The target was an SGNH hydrolase-type esterase domain-containing protein from Gossypium.

Target sequence: MQGARISFSGQVRNYRQTVSQVVNLLGSEANAANYLSKCIYSIGLGSNDYLNNYFMPLFYSTSRRYNPEQYANVLIQQYTQQLQALYNYGARKFVLIGVGQIGCSPNALAQNSRDGRTCVERINAANRIFNSKLKGLVDQFNNANSDAKFIYIDVYGIFQDVTSNPSAYGKC

Starting binder sequence: ERFYIFRDDSGFIIIYPAQDDNTSEEEIRRLALRFYERLKESGFPPSEATLEAIVEAYRELLQ

Backbone model:
Amino acid sequence: MQGARISFSGQVRNYRQTVSQVVNLLGSEANAANYLSKCIYSIGLGSNDYLNNYFMPLFYSTSRRYNPEQYANVLIQQYTQQLQALYNYGARKFVLIGVGQIGCSPNALAQNSRDGRTCVERINAANRIFNSKLKGLVDQFNNANSDAKFIYIDVYGIFQDVTSNPSAYGKC
Amino acid sequence: ERFYIFRDDSGFIIIYPAQDDNTSEEEIRRLALRFYERLKESGFPPSEATLEAIVEAYRELLQ
């Protein structure tokens, strides 16, 4: 199968195969769940959906079908299903990365920036909507699942702080 | 050690093998660096400060 084109559901199918292999190796579903609960799940989802789908209207209809709020809702619903599936199989230790300032990417500057140097605010605004909803999802999962820990890393905010105060991060 | 990477149109999930309470600071940083390097391959790479945030997150998960 084409690995780079596997949908959200393809990630869940791949994880199910991994769980089956762990069950076979460890001899039971209970042993597998215990092992999987000690693994660390580091997740970077969403950047491609904006960079290489929503903001490519010549190739995809997504920005014609959904405004930024609606599109973020679609992605977060899929994200929720994947986190729930991982948790149901035993996962308990998660790190989730938000999306960055995609409107500052070279492609966004070249295709959507009026002067080729100014970050594209409508793209960055969509990224902030997604990040807000992702943070809310992380809070929901922590509140609902006291035996698990979900840590959100706000790479958008970190980058904004670095560019606004470079001396505090070792940049002069 | 073995780890699993699942990738699709939306991004990736990295699964590190079971860790215990005795995971060293050096190992935590090694795992964090692997995740950070994977994030740099995405369309907009994270800042270097993001690596320290990942280290802190892993440290918290392994308490």

All structures and binding effects described here were predicted by computation, and none was measured.

## Variant 1: positions 8 and 12

The starting binder, the first template, received two replacements: D to E at position 8 and F to G at position 12. D8, in a loop, had touched target I6 and S7 and hydrogen-bonded to Q11, while F12, in the second strand, had paired backbones with target G44.

Computed binding hardly moved, so the template was kept. E8 found no lasting partner, but G12 retained the backbone bond, which needs no side chain.

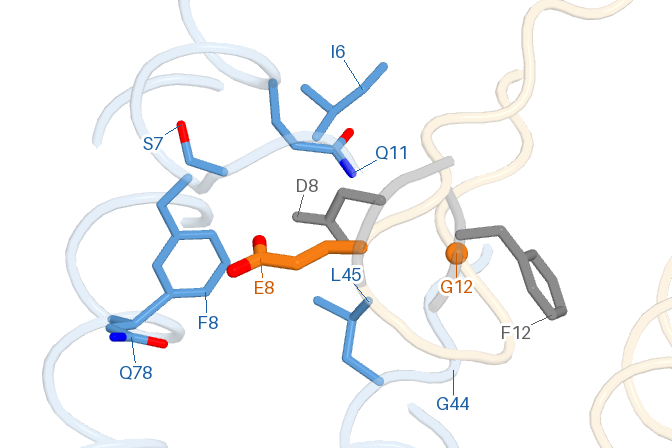
D to E at position 8 and F to G at position 12, with old side chains gray, new ones orange and target residues, including Q11 and G44, blue. Only one of the repeated predictions is pictured each time, with dashes for its possible hydrogen bonds; the discussion ignores those that don't recur across predictions.

## Variant 2: position 8

The same loop residue beside target I6, S7 and Q11 was changed alone, D to S at position 8.

This variant was predicted to bind more tightly and became the template. S8 kept a hydrogen bond to target Q11 but lost the packing. A small, uncharged side chain may have suited the site, though the contacts did not explain the gain.

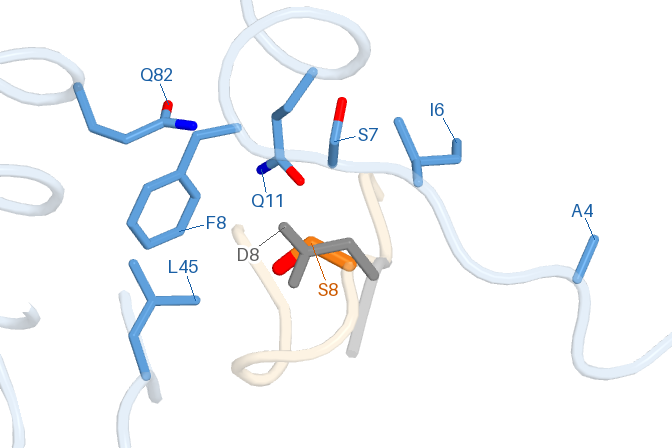
D to S at position 8, near target I6, S7 and Q11.

## Variant 3: position 15

In the second strand, I to V at position 15 shortened a residue that lay against target Y15, C39 and Y41.

Predicted affinity stayed about level, and the template stood. V15 reached only target C39 and Y41, suggesting that the Y15 contact was dispensable.

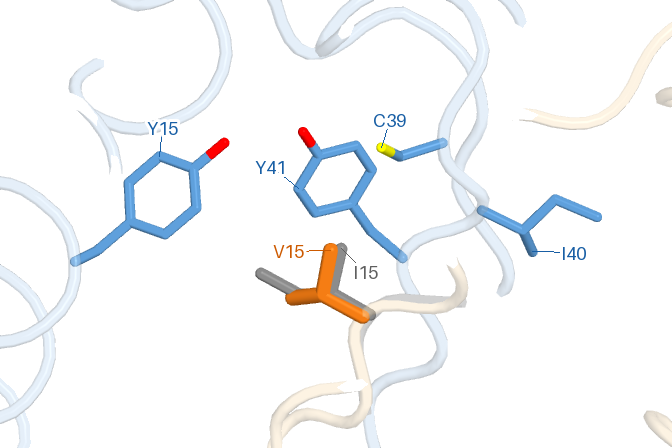
I to V at position 15, with target Y15, C39 and Y41.

## Variant 4: positions 16 and 54

Y to F at position 16 came with I to Y at position 54. Y16 had paired backbones with target I40 and rested on it, and I54, in the second helix, had touched target I153.

The pair was expected to reduce affinity and was dropped. Both new residues kept those contacts, but binder F35, L39 and F44 each lost a neighbor on the target. The bulky Y54 may have disturbed nearby packing, although its effect was not isolated.

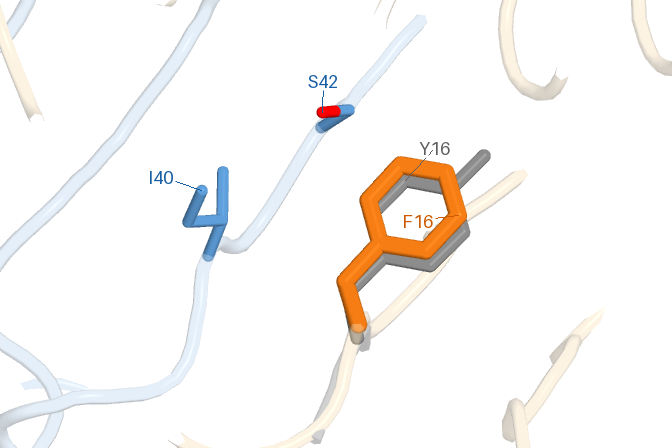
Y to F at position 16, beside target I40 and S42.

## Variant 5: position 9

D to E at position 9 lengthened a loop residue that only grazed target R5, I6, N48 and D49.

The replacement was expected neither to help nor to hurt, and was not kept. E9 made a backbone hydrogen bond to target N48, apparently of little net value.

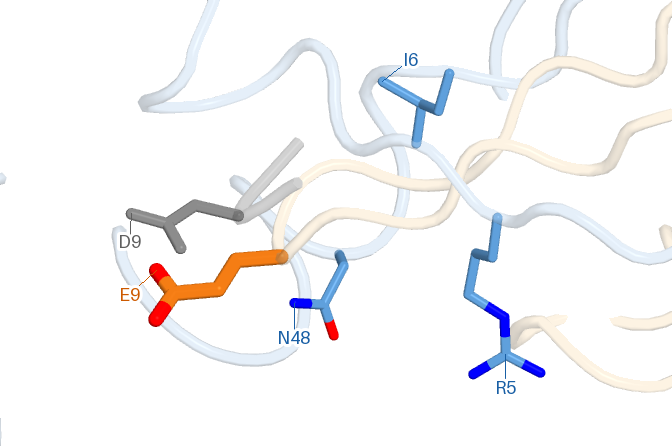
D to E at position 9, near target R5, I6 and N48.

## Variant 6: positions 44 and 58

This variant combined F to I at position 44 with Y to R at position 58. F44, in a loop, had nestled among target G100, Q101, C104, S105 and F159. Y58, in the second helix, had covered target I40 and V95 and hydrogen-bonded to S42.

Computed binding went down sharply, and the template remained. No reliable bound arrangement emerged, so new contacts could not be assigned. Losing either ring, or bringing a charge to a nonpolar patch, could have been responsible.

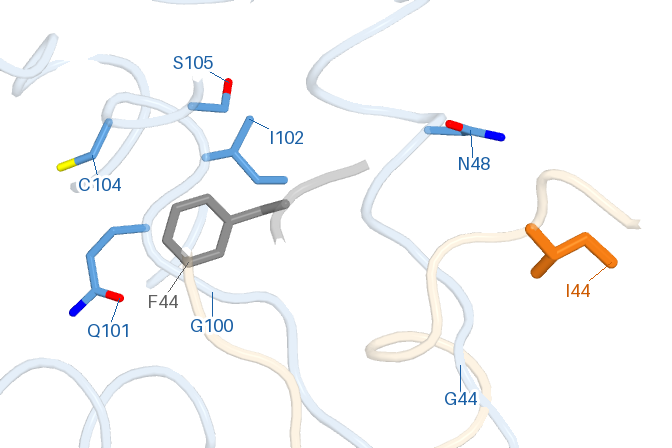
F to I at position 44, with the variant overlaid on the earlier pose near target Q101, C104 and S105.

## Variant 7: positions 35 and 57

F to L at position 35 accompanied A to Q at position 57. F35, in the first helix, had contacted target S42, I43 and I97, and A57, in the second, had faced target V95 and I151.

The result was a much poorer predicted binder and was discarded. L35 held only target I97, and Q57 met target I153 instead of alanine's partners. Too little bulk at one site or too much at the other may have spoiled the fit.

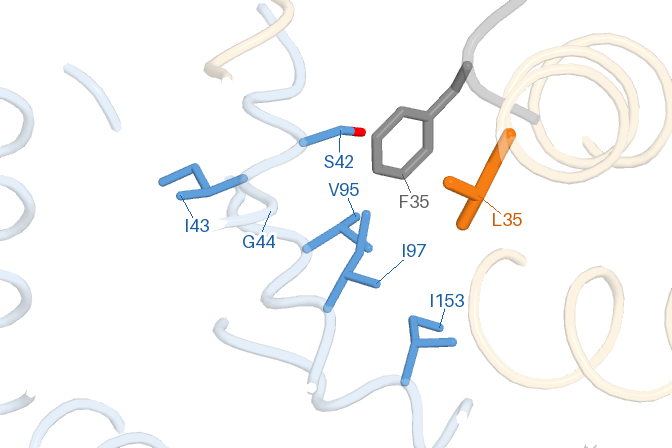
F to L at position 35, with target S42, I43 and I97.

## Variant 8: position 53

A to V at position 53 enlarged a second-helix residue resting on target I153.

Computed binding was essentially unchanged, as was the template. V53 touched target I158 as well as I153, so there seemed to be room for valine but little reward.

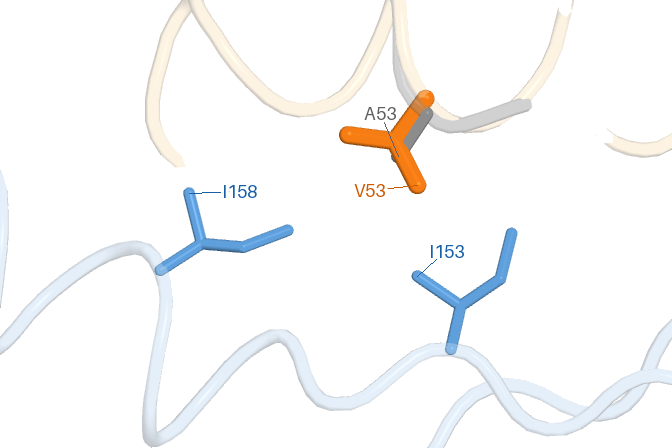
A to V at position 53, beside target I153 and I158.

## Variant 9: positions 10 and 35

The replacements were S to W at position 10 and F to M at position 35. S10, in a loop, had touched target F8 and L45 and hydrogen-bonded to D49 and the G46 backbone. F35 had covered target S42, I43 and I97.

Together they were expected to hurt, and neither was kept. W10 merely brushed target G44 and N48, and M35 lost target I43. The missing hydrogen bonds or the thinner packing could have accounted for the decline.

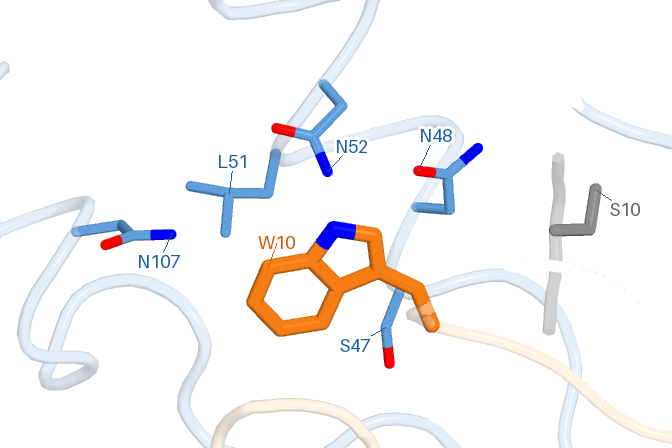
S to W at position 10, with the old binder overlaid on the new pose near target S47, N48 and L51.

## Variant 10: positions 16 and 18

Y to F at position 16 returned, now with A to P at position 18. Y16 had lain along target I40. A18, in the following loop, had touched target Y35 and K38, with a backbone hydrogen bond to Y35.

Computed binding went up, and both replacements joined S8 in the template. F16 preserved the contacts with target I40. P18, lacking an amide hydrogen, gave up the hydrogen bond but added target C39, while binder Q19 and L62 engaged target K93. Proline may have steadied the loop, but neither replacement was tested alone.

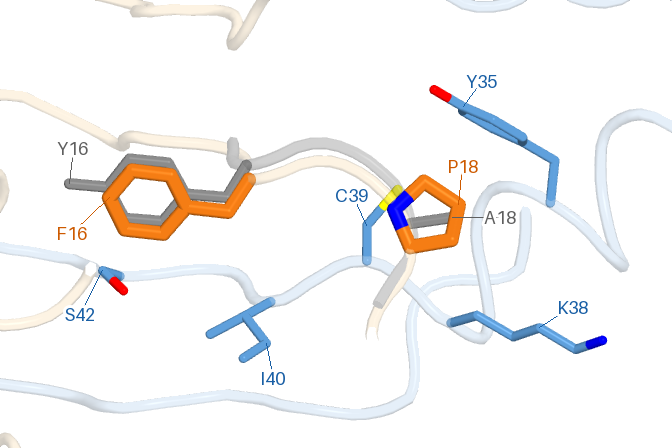
A to P at position 18 and Y to F at position 16, with target Y35, K38, C39 and I40.

## Variant 11: position 9

D to R at position 9 reversed the charge of a residue that now only skimmed target N48.

Predicted affinity was similar, and D9 stayed. R9 made glancing contact with target N48 and Y60. Charge probably mattered little at so loosely engaged a position.

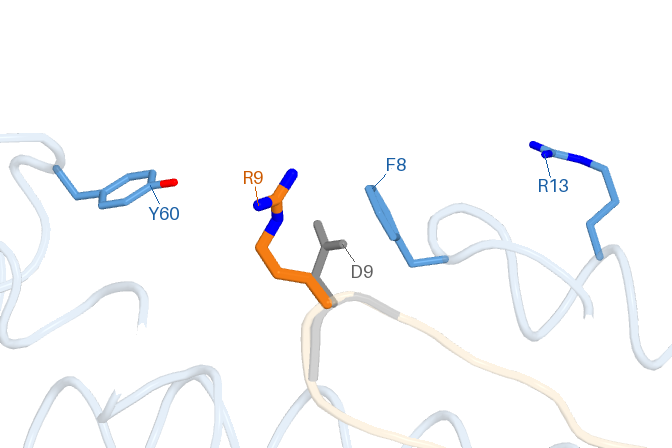
D to R at position 9, near target F8, R13 and Y60.

## Variant 12: position 44

F to L at position 44 removed the ring that lay against target Q101, C104, S105 and F159.

The variant was predicted to bind far more weakly and was set aside. L44 had no stable contact, the binder shifted, and its F35 left target S42 and I43. The flat ring seemed to anchor the binder in a way that branched leucine could not.

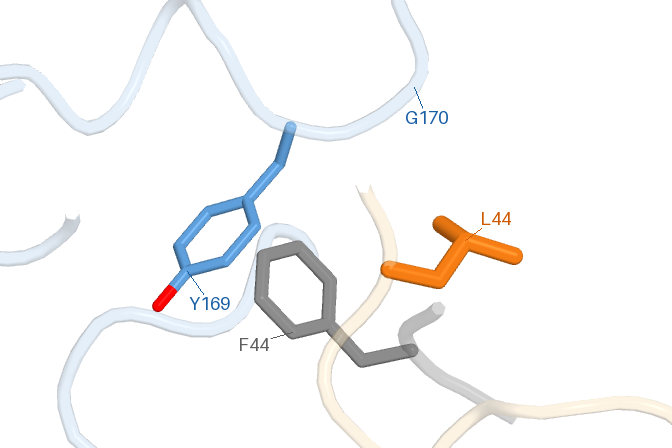
F to L at position 44, with the old binder overlaid on the new pose near target Y169 and G170.

## Variant 13: positions 5 and 15

I to V at position 5 was paired with I to V at position 15. I5, in the first strand, had scarcely reached target F8, whereas I15 had contacted target Y15, C39 and Y41.

Computed binding held steady, and the template was retained. V5 had no persistent partner and V15 again lost target Y15, so both isoleucines appeared able to spare a carbon.

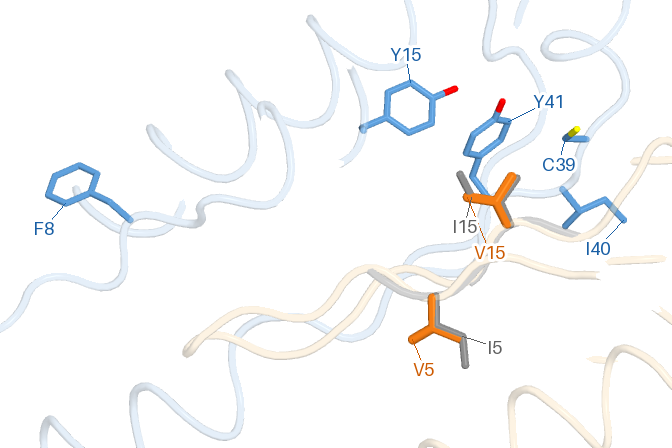
I to V at positions 5 and 15, with target F8, Y15, C39 and Y41.

## Variant 14: position 5

I to M at position 5 put a more flexible chain where isoleucine had grazed target F8.

No real change in affinity was predicted, and I5 remained. M5 only brushed target G3 and A4, consistent with a position on the fringe of the interface.

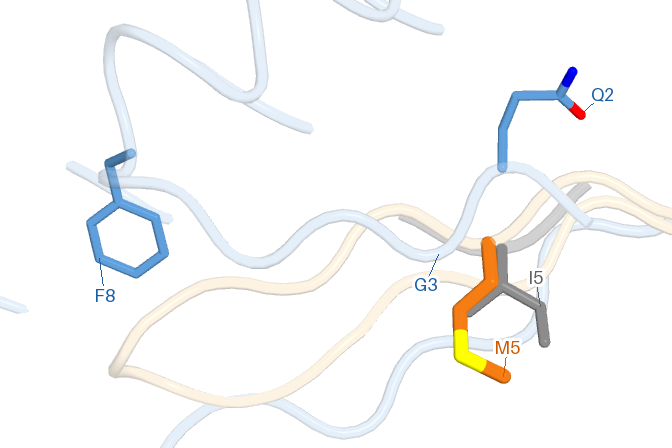
I to M at position 5, near target Q2, G3 and F8.

## Variant 15: positions 57 and 58

A to Y at position 57 came with Y to W at position 58. A57 had faced target V95 and I151, and Y58 had covered target I40 and V95 while hydrogen-bonding to S42.

The combination was expected to reduce affinity greatly and was rejected. Y57 lay on target I151 and I153, and W58 kept the packing without the hydrogen bond. Binder F35, L39 and F44 also lost some contacts, perhaps because the larger side chains crowded the helix against the target's strands.

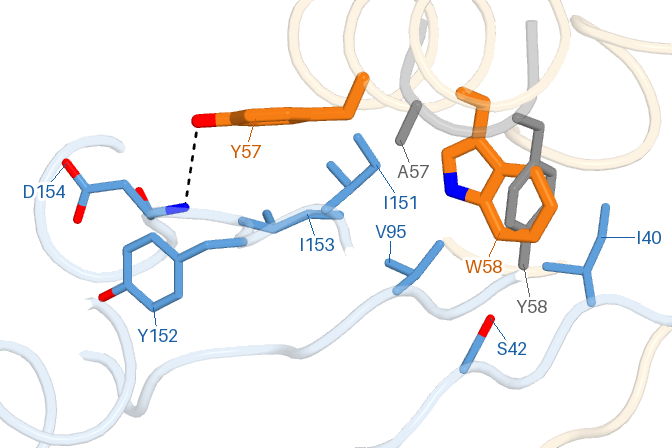
A to Y at position 57 and Y to W at position 58, with target I40, S42, V95 and I151.

## Variant 16: positions 15 and 44

This variant carried I to M at position 15 and F to H at position 44. I15 had touched target Y15, C39 and Y41, and F44 had met target Q101, C104, S105 and F159.

It was a comparable predicted binder and did not displace the template. M15 traded target Y15 for L36. H44 contacted target G100, Q101, I102 and S105 and hydrogen-bonded to the Q101 backbone. Compared with leucine, this suggested that a flat ring mattered more than hydrophobicity.

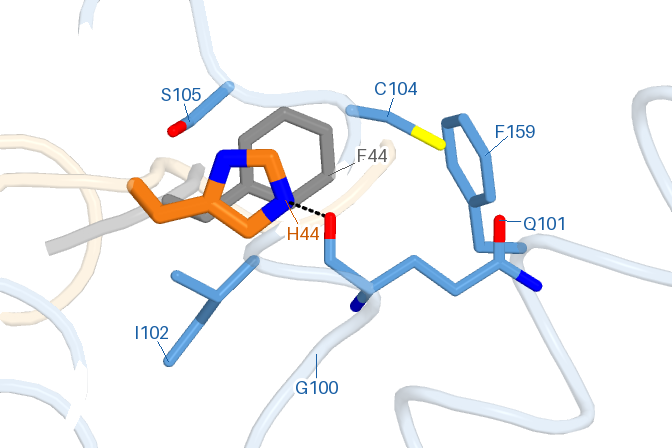
F to H at position 44, among target G100, Q101, I102 and S105.

## Variant 17: positions 13 and 19

I to L at position 13 accompanied Q to E at position 19. I13, in the second strand, had rested on target I43. Q19, in a loop, had touched target I40 and made backbone hydrogen bonds to K38 and K93.

Computed binding went down, and the template stood. L13 reached target Y41, I43 and L86, but E19 disengaged despite the nearby lysines. The lost loop contacts were the likelier cause, though the two effects were not separated.

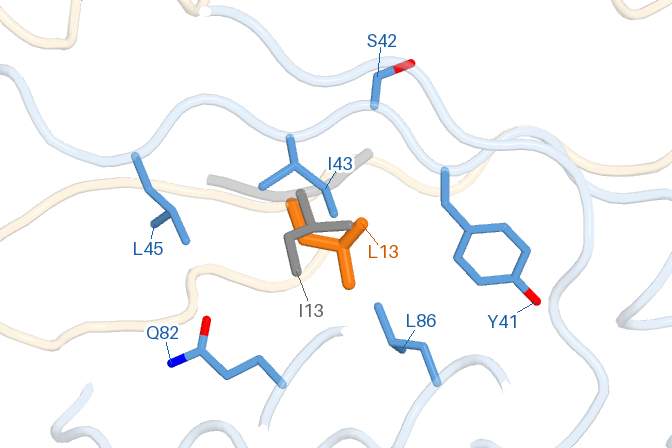
I to L at position 13, with target Y41, I43 and L86.

## Variant 18: position 57

A to F at position 57 enlarged the small residue facing target V95 and I151, this time alone.

The variant was predicted to bind more weakly and was not adopted. F57 settled on target I151 and I153, while binder Q19 lost its hold on target K38, I40 and K93. Like glutamine and tyrosine before it, phenylalanine lost target V95, suggesting that space there was tight.

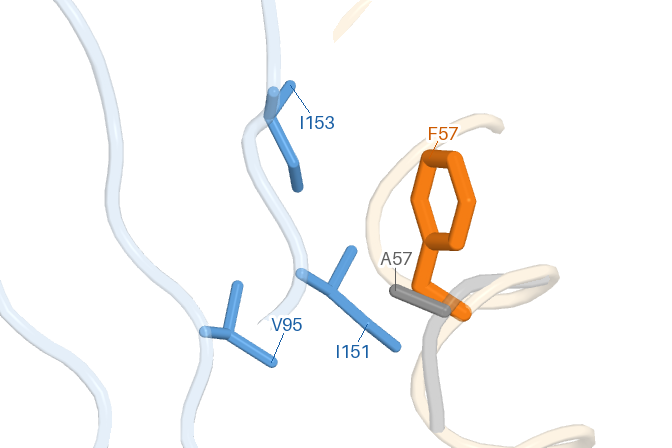
A to F at position 57, beside target V95, I151 and I153.

## Variant 19: positions 15 and 54

I to W at position 15 was combined with I to V at position 54. I15 had lain against target Y15, C39 and Y41, and I54 against target I153.

Predicted affinity barely differed, leaving the template in place. W15 spread over target Y15, T18, V19, L36, Y41 and L86, and V54 kept target I153. Either the broader packing added little or the smaller valine offset it.

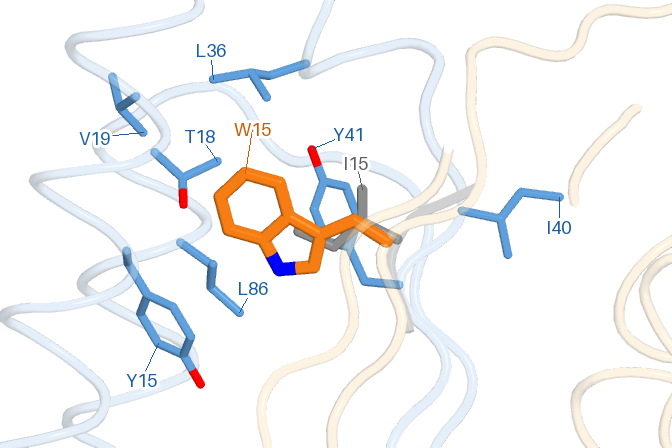
I to W at position 15, among target Y15, T18, V19, L36, Y41 and L86.

## What the predictions favored

The best design was variant 10, carrying D to S at position 8, Y to F at position 16 and A to P at position 18.

Final binder sequence: ERFYIFRSDSGFIIIFPPQDDNTSEEEIRRLALRFYERLKESGFPPSEATLEAIVEAYRELLQ

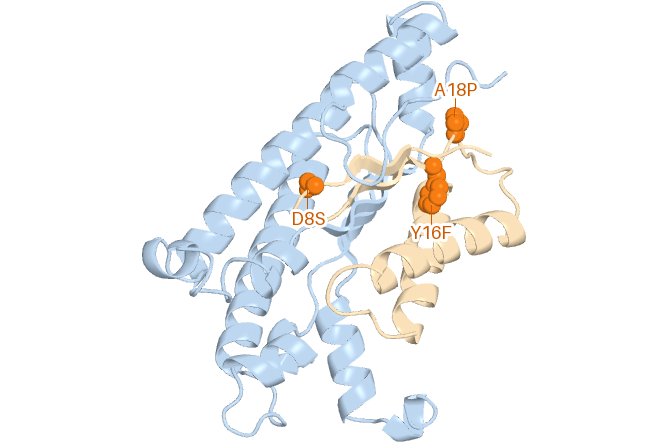
The final complex, with the target pale blue, the binder pale orange and side chains that differ from the start as orange spheres.

The predictions favored a binder strand whose positions 12, 14 and 16 paired backbones with target G44, S42 and I40. Around it, they preferred serine at binder position 8, and F16 together with P18. Binder S10 and Q19 supplied flanking hydrogen bonds, while aromatic F35 and Y58 covered the target's strands. Variants replacing any of these four were poorer predicted binders, although each carried a second replacement.

The clearest preferences were a flat ring at binder position 44, against the target loop around Q101 and S105, and a small residue at position 57, facing target V95 and I151. Binder positions 5, 9, 15 and 53 tolerated the replacements tried without predicted gain. The changes to avoid were branched aliphatic side chains at position 44 and added bulk at position 57.